# Exploring a minibinder's interface with a winged helix-turn-helix regulator

The target is a winged helix-turn-helix transcriptional regulator from a Paracoccaceae bacterium, or possibly one domain of it. Its site is mostly helical, mixing nonpolar patches with positively charged side chains.

Target sequence: MKDFLDPLTGGPLNQALTFRLGRLHAKVIALAARLLEQTAGITMQQWRIFYLIDACGPVTAAEIQRNMDVDKALISRTVRRLIDEGLLASTPSKTDGRAQVLDFTAQGRAVMEKARPIMRARQEHIRAAFSDTEREQLVELMLRFEQAVDTFEVPGDRPGAAITGDPT

Starting 81-residue minibinder: GEPMTPETAQSSLMGVLNRLEDASARTYEALARALDAFGDGSPEFPEHSERFRSLMTEIVEDPDDRAELDAALDYIEELAA

Computed backbone of the complex, before any changes:
Amino acid sequence: MKDFLDPLTGGPLNQALTFRLGRLHAKVIALAARLLEQTAGITMQQWRIFYLIDACGPVTAAEIQRNMDVDKALISRTVRRLIDEGLLASTPSKTDGRAQVLDFTAQGRAVMEKARPIMRARQEHIRAAFSDTEREQLVELMLRFEQAVDTFEVPGDRPGAAITGDPT
Amino acid sequence: GEPMTPETAQSSLMGVLNRLEDASARTYEALARALDAFGDGSPEFPEHSERFRSLMTEIVEDPDDRAELDAALDYIEELAA
Repeated sequence: MKDFLDPLTGGPLNQALTFRLGRLHAKVIALAARLLEQTAGITMQQWRIFYLIDACGPVTAAEIQRNMDVDKALISRTVRRLIDEGLLASTPSKTDGRAQVLDFTAQGRAVMEKARPIMRARQEHIRAAFSDTEREQLVELMLRFEQAVDTFEVPGDRPGAAITGDPT
Repeated sequence: GEPMTPETAQSSLMGVLNRLEDASARTYEALARALDAFGDGSPEFPEHSERFRSLMTEIVEDPDDRAELDAALDYIEELAA
């Protein structure tokens, strides 16, 4: 087994926090996708919409788009399939008759009820891998990571030759 | 100047996958295994990378998404070689 070096820092790639985050995210999503497929027969994209409706109640496509980091075409295709499968229904908005509001059908609610317990169990299982103290420390370190990301600014006025047009 | 890095390759692979309407669980699992094998320097990485590429090639239709997929996989395969 050979540790690759991070081309940006020269340190071990497997110790680069941003690389570790991507690996972890892929594993968490893969587990979720498997559980959803096995218990409820829905895709990850369908689950993201289900989760939003369960949390927020009936939503428009525009509200879905604001809450999900995916393009409008993907949302439209996913919603159309959910309606065609009988899991969501579309009705006119009471406040804007041109907008369509999406909500669970009885069948969609039943699918959500199949998925929710195992997705909750997944979260609880991950939580249980840590003590209370370790979870608190992990959250603190993650918040520190977020703050580091949020406070980085492009280095200001380091004059390169190109910026001022200056010769060398 | 926008050289690919291991992190941007990861982002590209996950981003392409997340733009697919109904990628199967085994596709997500193949990505996770490929990234694990790459990060660990596993001799099995080429097999996992090939498996993920094969699954994605069957379902990615957008030419821009296909180019992004191929570029990111080519990068990490070359880095691992």

All structures and outcomes here are computed rather than measured, so real binding may differ. Each candidate adds substitutions to the incumbent, the best design so far, and is compared with it.

## E21N and D36Q

What happens when two binder acids become amides? The modelled interaction gets much weaker. E21N, in a loop, gives up salt bridges to the target's R77 and R81. D36Q, in helix 2, still reaches target R23 and K27 but loses both salt bridges. These basic patches probably prefer a negative charge.

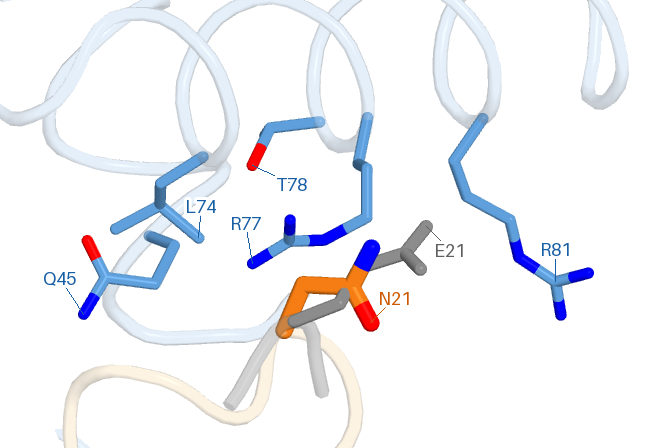
E21N near target R77 and R81, with the old side chain gray, the new one orange and target residues blue. These views use one predicted model apiece and draw its polar contacts as dashes; the text goes by what most predictions agree on, which may be fewer bonds.

## E29Q, D36V and G39F

How does helix 2 take E29Q, D36V and G39F? Together they are predicted to be highly damaging. The new phenylalanine rests against target N14, F19, R20 and R23, but the other substitutions remove salt bridges to target R34, R23 and K27. Added packing apparently cannot compensate.

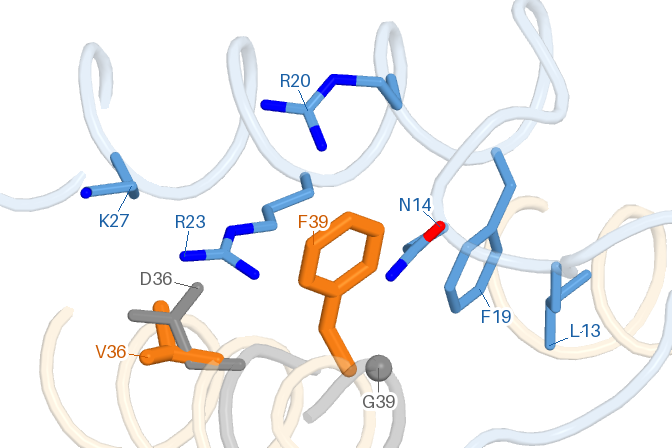
G39F and D36V near target F19, R23 and K27.

## E7K, Q10Y and A32L

What do E7K, Q10Y and A32L do? This candidate is far less likely to bind, by the model. Originally, binder E7 hydrogen-bonds to target T18, binder Q10 to the backbone of target F19, and binder A32 sits against target A26 and K27. The altered binder cannot be placed reliably, so contacts offer no explanation.

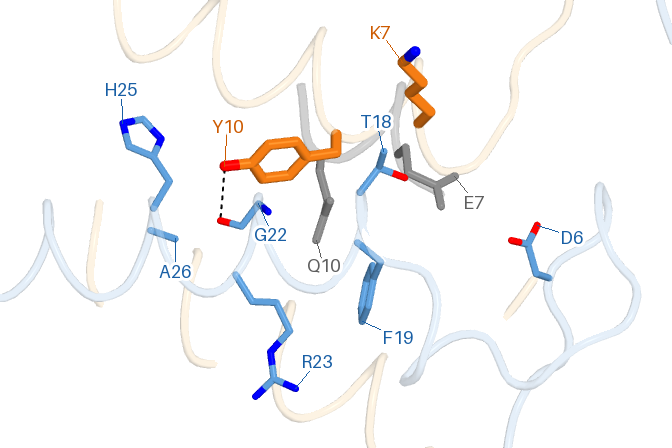
Q10Y and E7K with target T18, F19 and G22.

## Q10M, L20Q and L35F

How do Q10M, L20Q and L35F fare? They are predicted to be advantageous, and this candidate becomes the incumbent. In helix 1, methionine trades glutamine's hydrogen bond for packing that extends across target F19, G22 and R23. Phenylalanine settles against target R23 and A26, which leucine only grazes, while binder loop position 20 stays peripheral. Fuller nonpolar coverage of this target helix plausibly helps, though no substitution is tested alone.

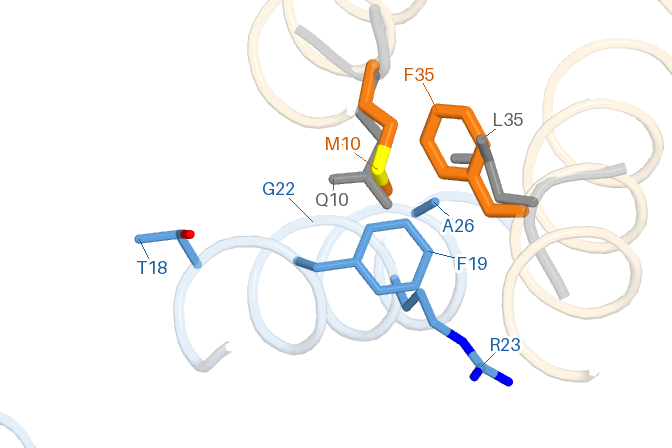
Q10M and L35F beside target F19, G22, R23 and A26.

## R19K, D22E and Y28K

What follows from R19K, D22E and Y28K? A weaker binder is expected. R19K keeps a backbone hydrogen bond to target R77, and D22E gains a salt bridge to target R81. Y28K, however, loses target M44 and puts a charged residue against nonpolar I29, A30 and A33, a target patch that probably suits a ring better.

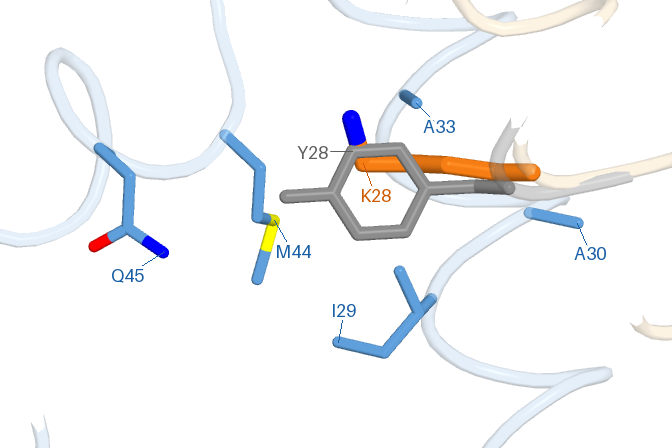
Y28K near target I29, A30, A33 and M44.

## M14Q and N18E

Does helix 1 respond to M14Q and N18E? Yes: the modelled interaction gets stronger, and both are carried forward. Glutamine preserves methionine's contacts with target H25 and A26. Glutamate retains the backbone hydrogen bond to target Q45 and adds a hydrogen bond to target H25. Pairing an acceptor with that histidine may contribute, as may a new backbone hydrogen bond between binder A25 and target E37.

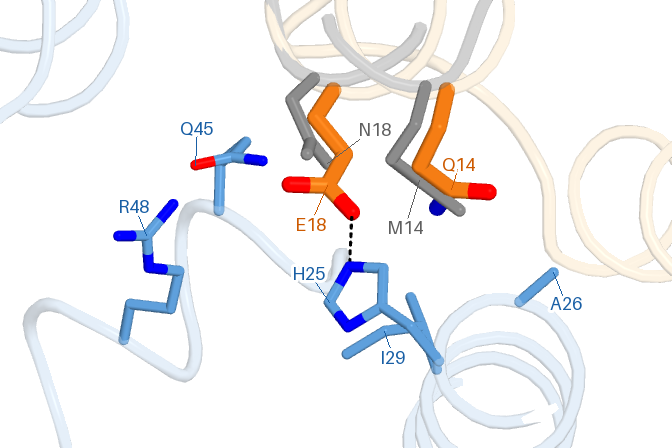
N18E and M14Q near target H25, A26 and Q45.

## E18H and E21T

Where do E18H and E21T lead? By the model, binding becomes less likely. Histidine leaves target H25 but hydrogen-bonds to target Q45 and R48. Threonine touches target L74 and R77, without glutamate's salt bridge to the latter or its backbone hydrogen bond to target T43. Losing the acids seems to outweigh the new contacts.

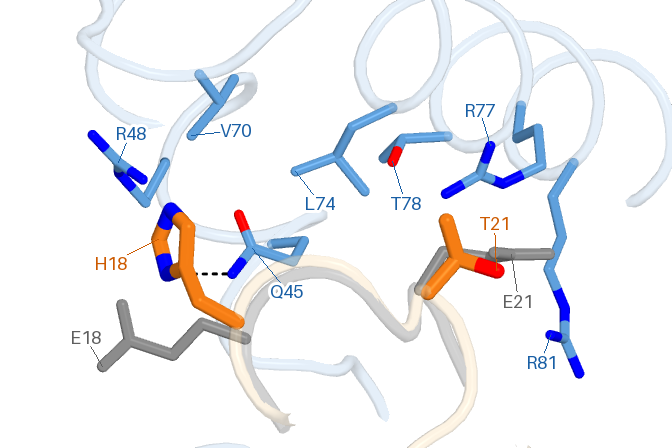
E21T and E18H near target Q45, R48, L74 and R77.

## E7K and F35H

What if the binder takes E7K and F35H? It is expected to be a much weaker binder. Lysine hydrogen-bonds to target T18, and histidine lies against target F19, G22 and R23 instead of A26. Meanwhile, binder M10 loses target F19 and G22, suggesting that the more polar arrangement disturbs useful packing.

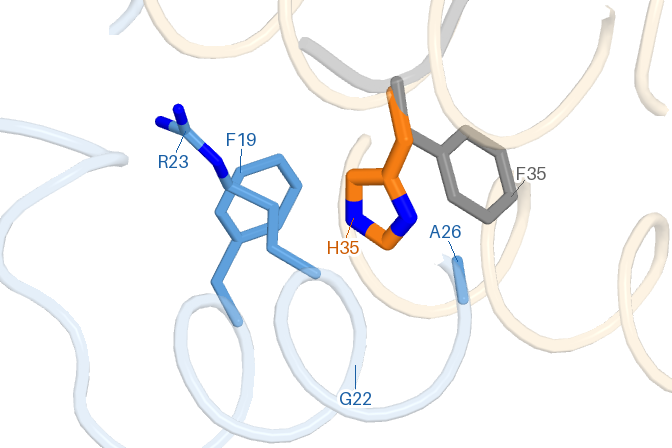
F35H beside target F19, G22, R23 and A26.

## M10Q and Q14K

How do M10Q and Q14K compare with the incumbent? The pair is predicted to be damaging. Glutamine regains its hydrogen bond to the backbone of target F19 but loses target R23. Lysine hydrogen-bonds to target H25, while binder E18 switches from that histidine to a salt bridge with target R48. These polar links may not repay the packing lost at both positions.

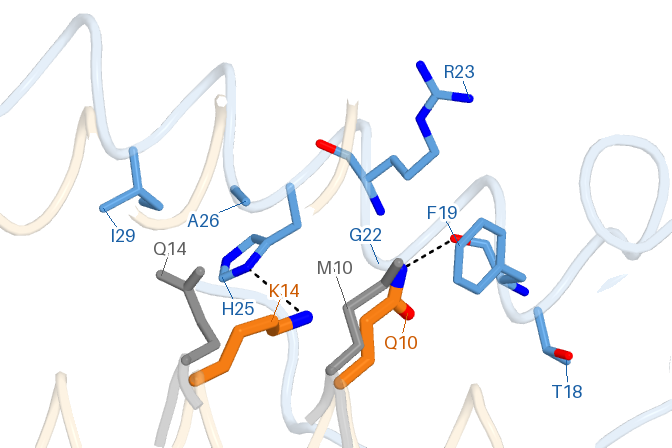
M10Q and Q14K near target F19, R23, H25 and A26.

## F35L and S42D

Do F35L and S42D shift the balance? They are predicted to be tolerated, with essentially no change, so the incumbent stays. Leucine only skims target A26, where phenylalanine makes firmer contact, and the loop aspartate brushes target M1, whereas serine has no steady partner. The ring at binder position 35 therefore looks dispensable in this setting.

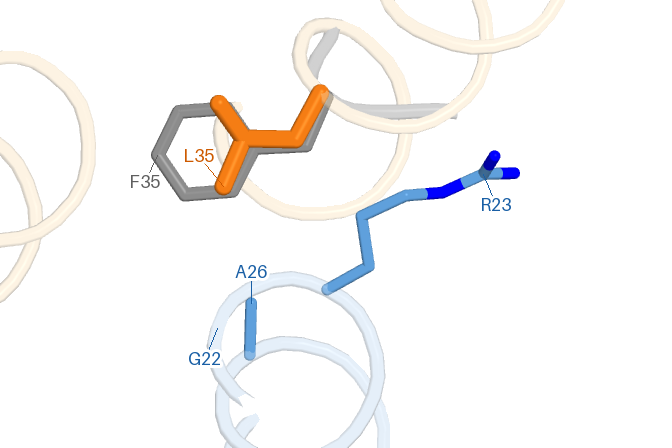
F35L beside target G22, R23 and A26.

## Q14H and D40I

What comes of Q14H with D40I? The modelled interaction weakens sharply. Histidine maintains contact with target H25 and A26 and adds a hydrogen bond to the backbone of target G22. Isoleucine forfeits aspartate's salt bridge to target R23 and hardly reaches the target. That lost charge pair is a plausible cause, though the effects are not separated.

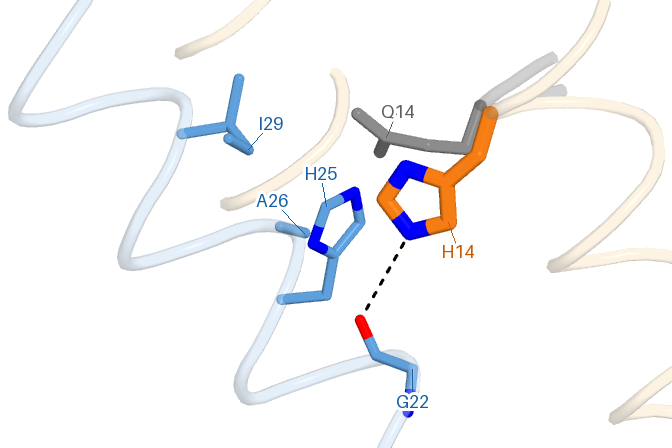
Q14H near target G22, H25 and A26.

## P6E, A25L and F38L

How does the interface respond to P6E, A25L and F38L? The model makes binding far less likely. P6E gains a hydrogen bond to target T18, but loses target P7 and brings a negative charge near target D6, which may repel it. Both leucines keep their predecessors' packing partners, yet position 25 loses its backbone hydrogen bond to target E37, and binder Y28 parts from target M44. Extra bulk at position 25 may nudge helix 2.

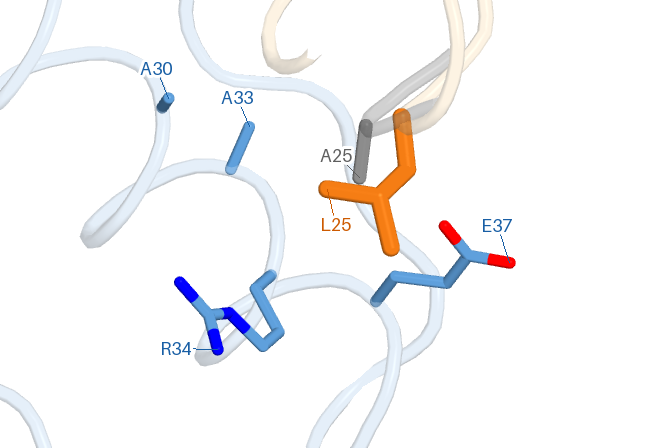
A25L beside target A33, R34 and E37.

## M10Q, T27D and F35L

What about M10Q, T27D and F35L together? This candidate is expected to be a weaker binder. Glutamine again exchanges contact with target R23 for a hydrogen bond, and leucine makes only glancing contact with target A26. Binder position 27 has no steady partner before or after. Since F35L appears tolerated earlier, suspicion falls on M10Q, although aspartate could also destabilize helix 2.

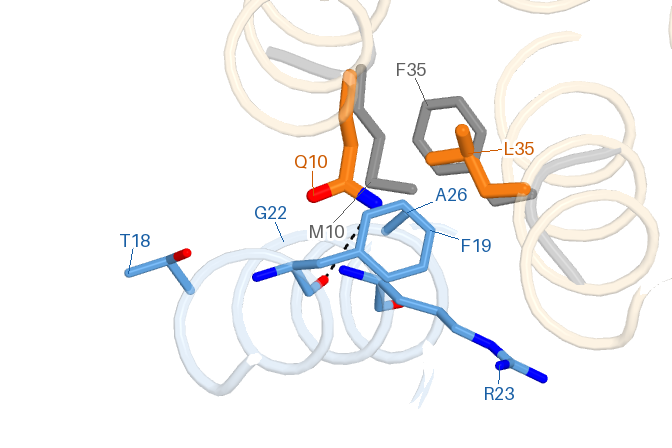
M10Q and F35L near target F19, G22, R23 and A26.

## F35E, G41V and P43N

What is the effect of F35E, G41V and P43N? The trio is predicted to be severely damaging. Position 35 loses target A26, and none of the new residues holds a steady target contact. Binder M10 and Q14 lose packing too. A charge may be unwelcome beside this nonpolar surface, or replacing glycine and proline may reshape the binder's loop.

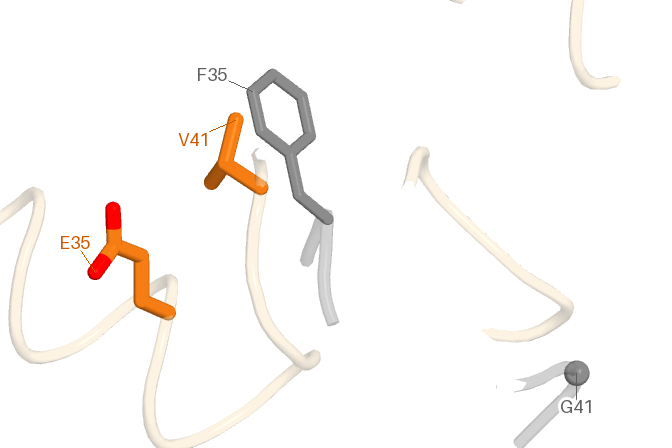
F35E and G41V, with the old binder laid onto the new pose and no target residue close enough to draw.

## E7W, E18S and E21Y

How do E7W, E18S and E21Y turn out? The modelled interaction gets much weaker. Tryptophan touches target T18, as glutamate does. Serine loses the hydrogen bond to target H25, and tyrosine leans on target R81 while giving up the salt bridge to target R77. Binder Q14 also loses its packing. Again, the acids at positions 18 and 21 may be hard to replace.

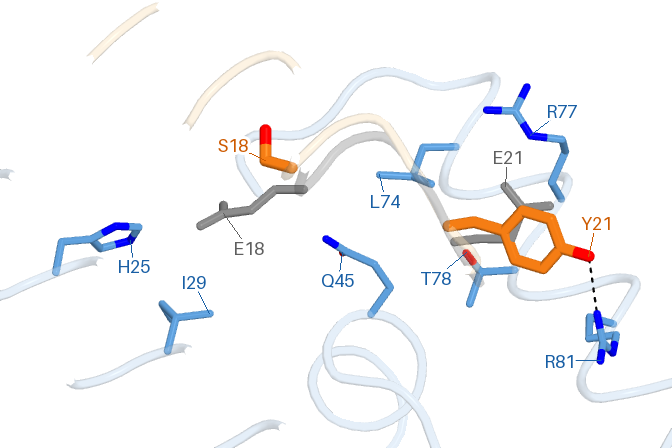
E21Y and E18S near target H25, Q45, R77 and R81.

## What this target wants

The best design overall is the candidate that adds M14Q and N18E to Q10M, L20Q and L35F. It is expected to be a stronger binder than the start, with a confidently predicted interface.

Final sequence: GEPMTPETAMSSLQGVLERQEDASARTYEALARAFDAFGDGSPEFPEHSERFRSLMTEIVEDPDDRAELDAALDYIEELAA

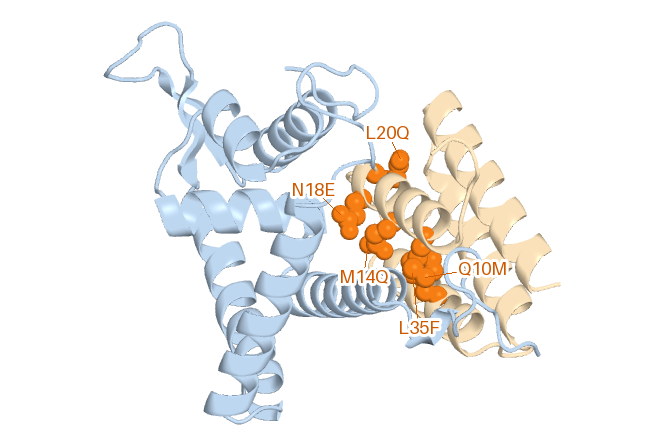
The final complex, with the target pale blue, the binder pale orange and side chains that differ from the start as orange spheres.

The predictions favor acids facing the target's basic residues: binder E21 with target R77, binder E29 with target R34, binder D36 with target R23 and K27, and binder D40 with target R23. Every candidate that removes one of these acids fares worse, although always alongside other substitutions.

They also favor nonpolar coverage, with methionine at binder position 10 over target F19 and G22, and tyrosine at position 28 against target I29 and M44. Near target H25, the preferred binder pair is Q14 for packing and E18 for hydrogen bonding. Binder position 35 appears to accept phenylalanine or leucine, while the binder's P6, small A25 and A32, and aromatic F38 seem worth keeping, on less direct evidence.

The model argues against trading salt bridges for bulk, putting polar residues at binder position 35 or lysine at 28, and placing an acid near target D6.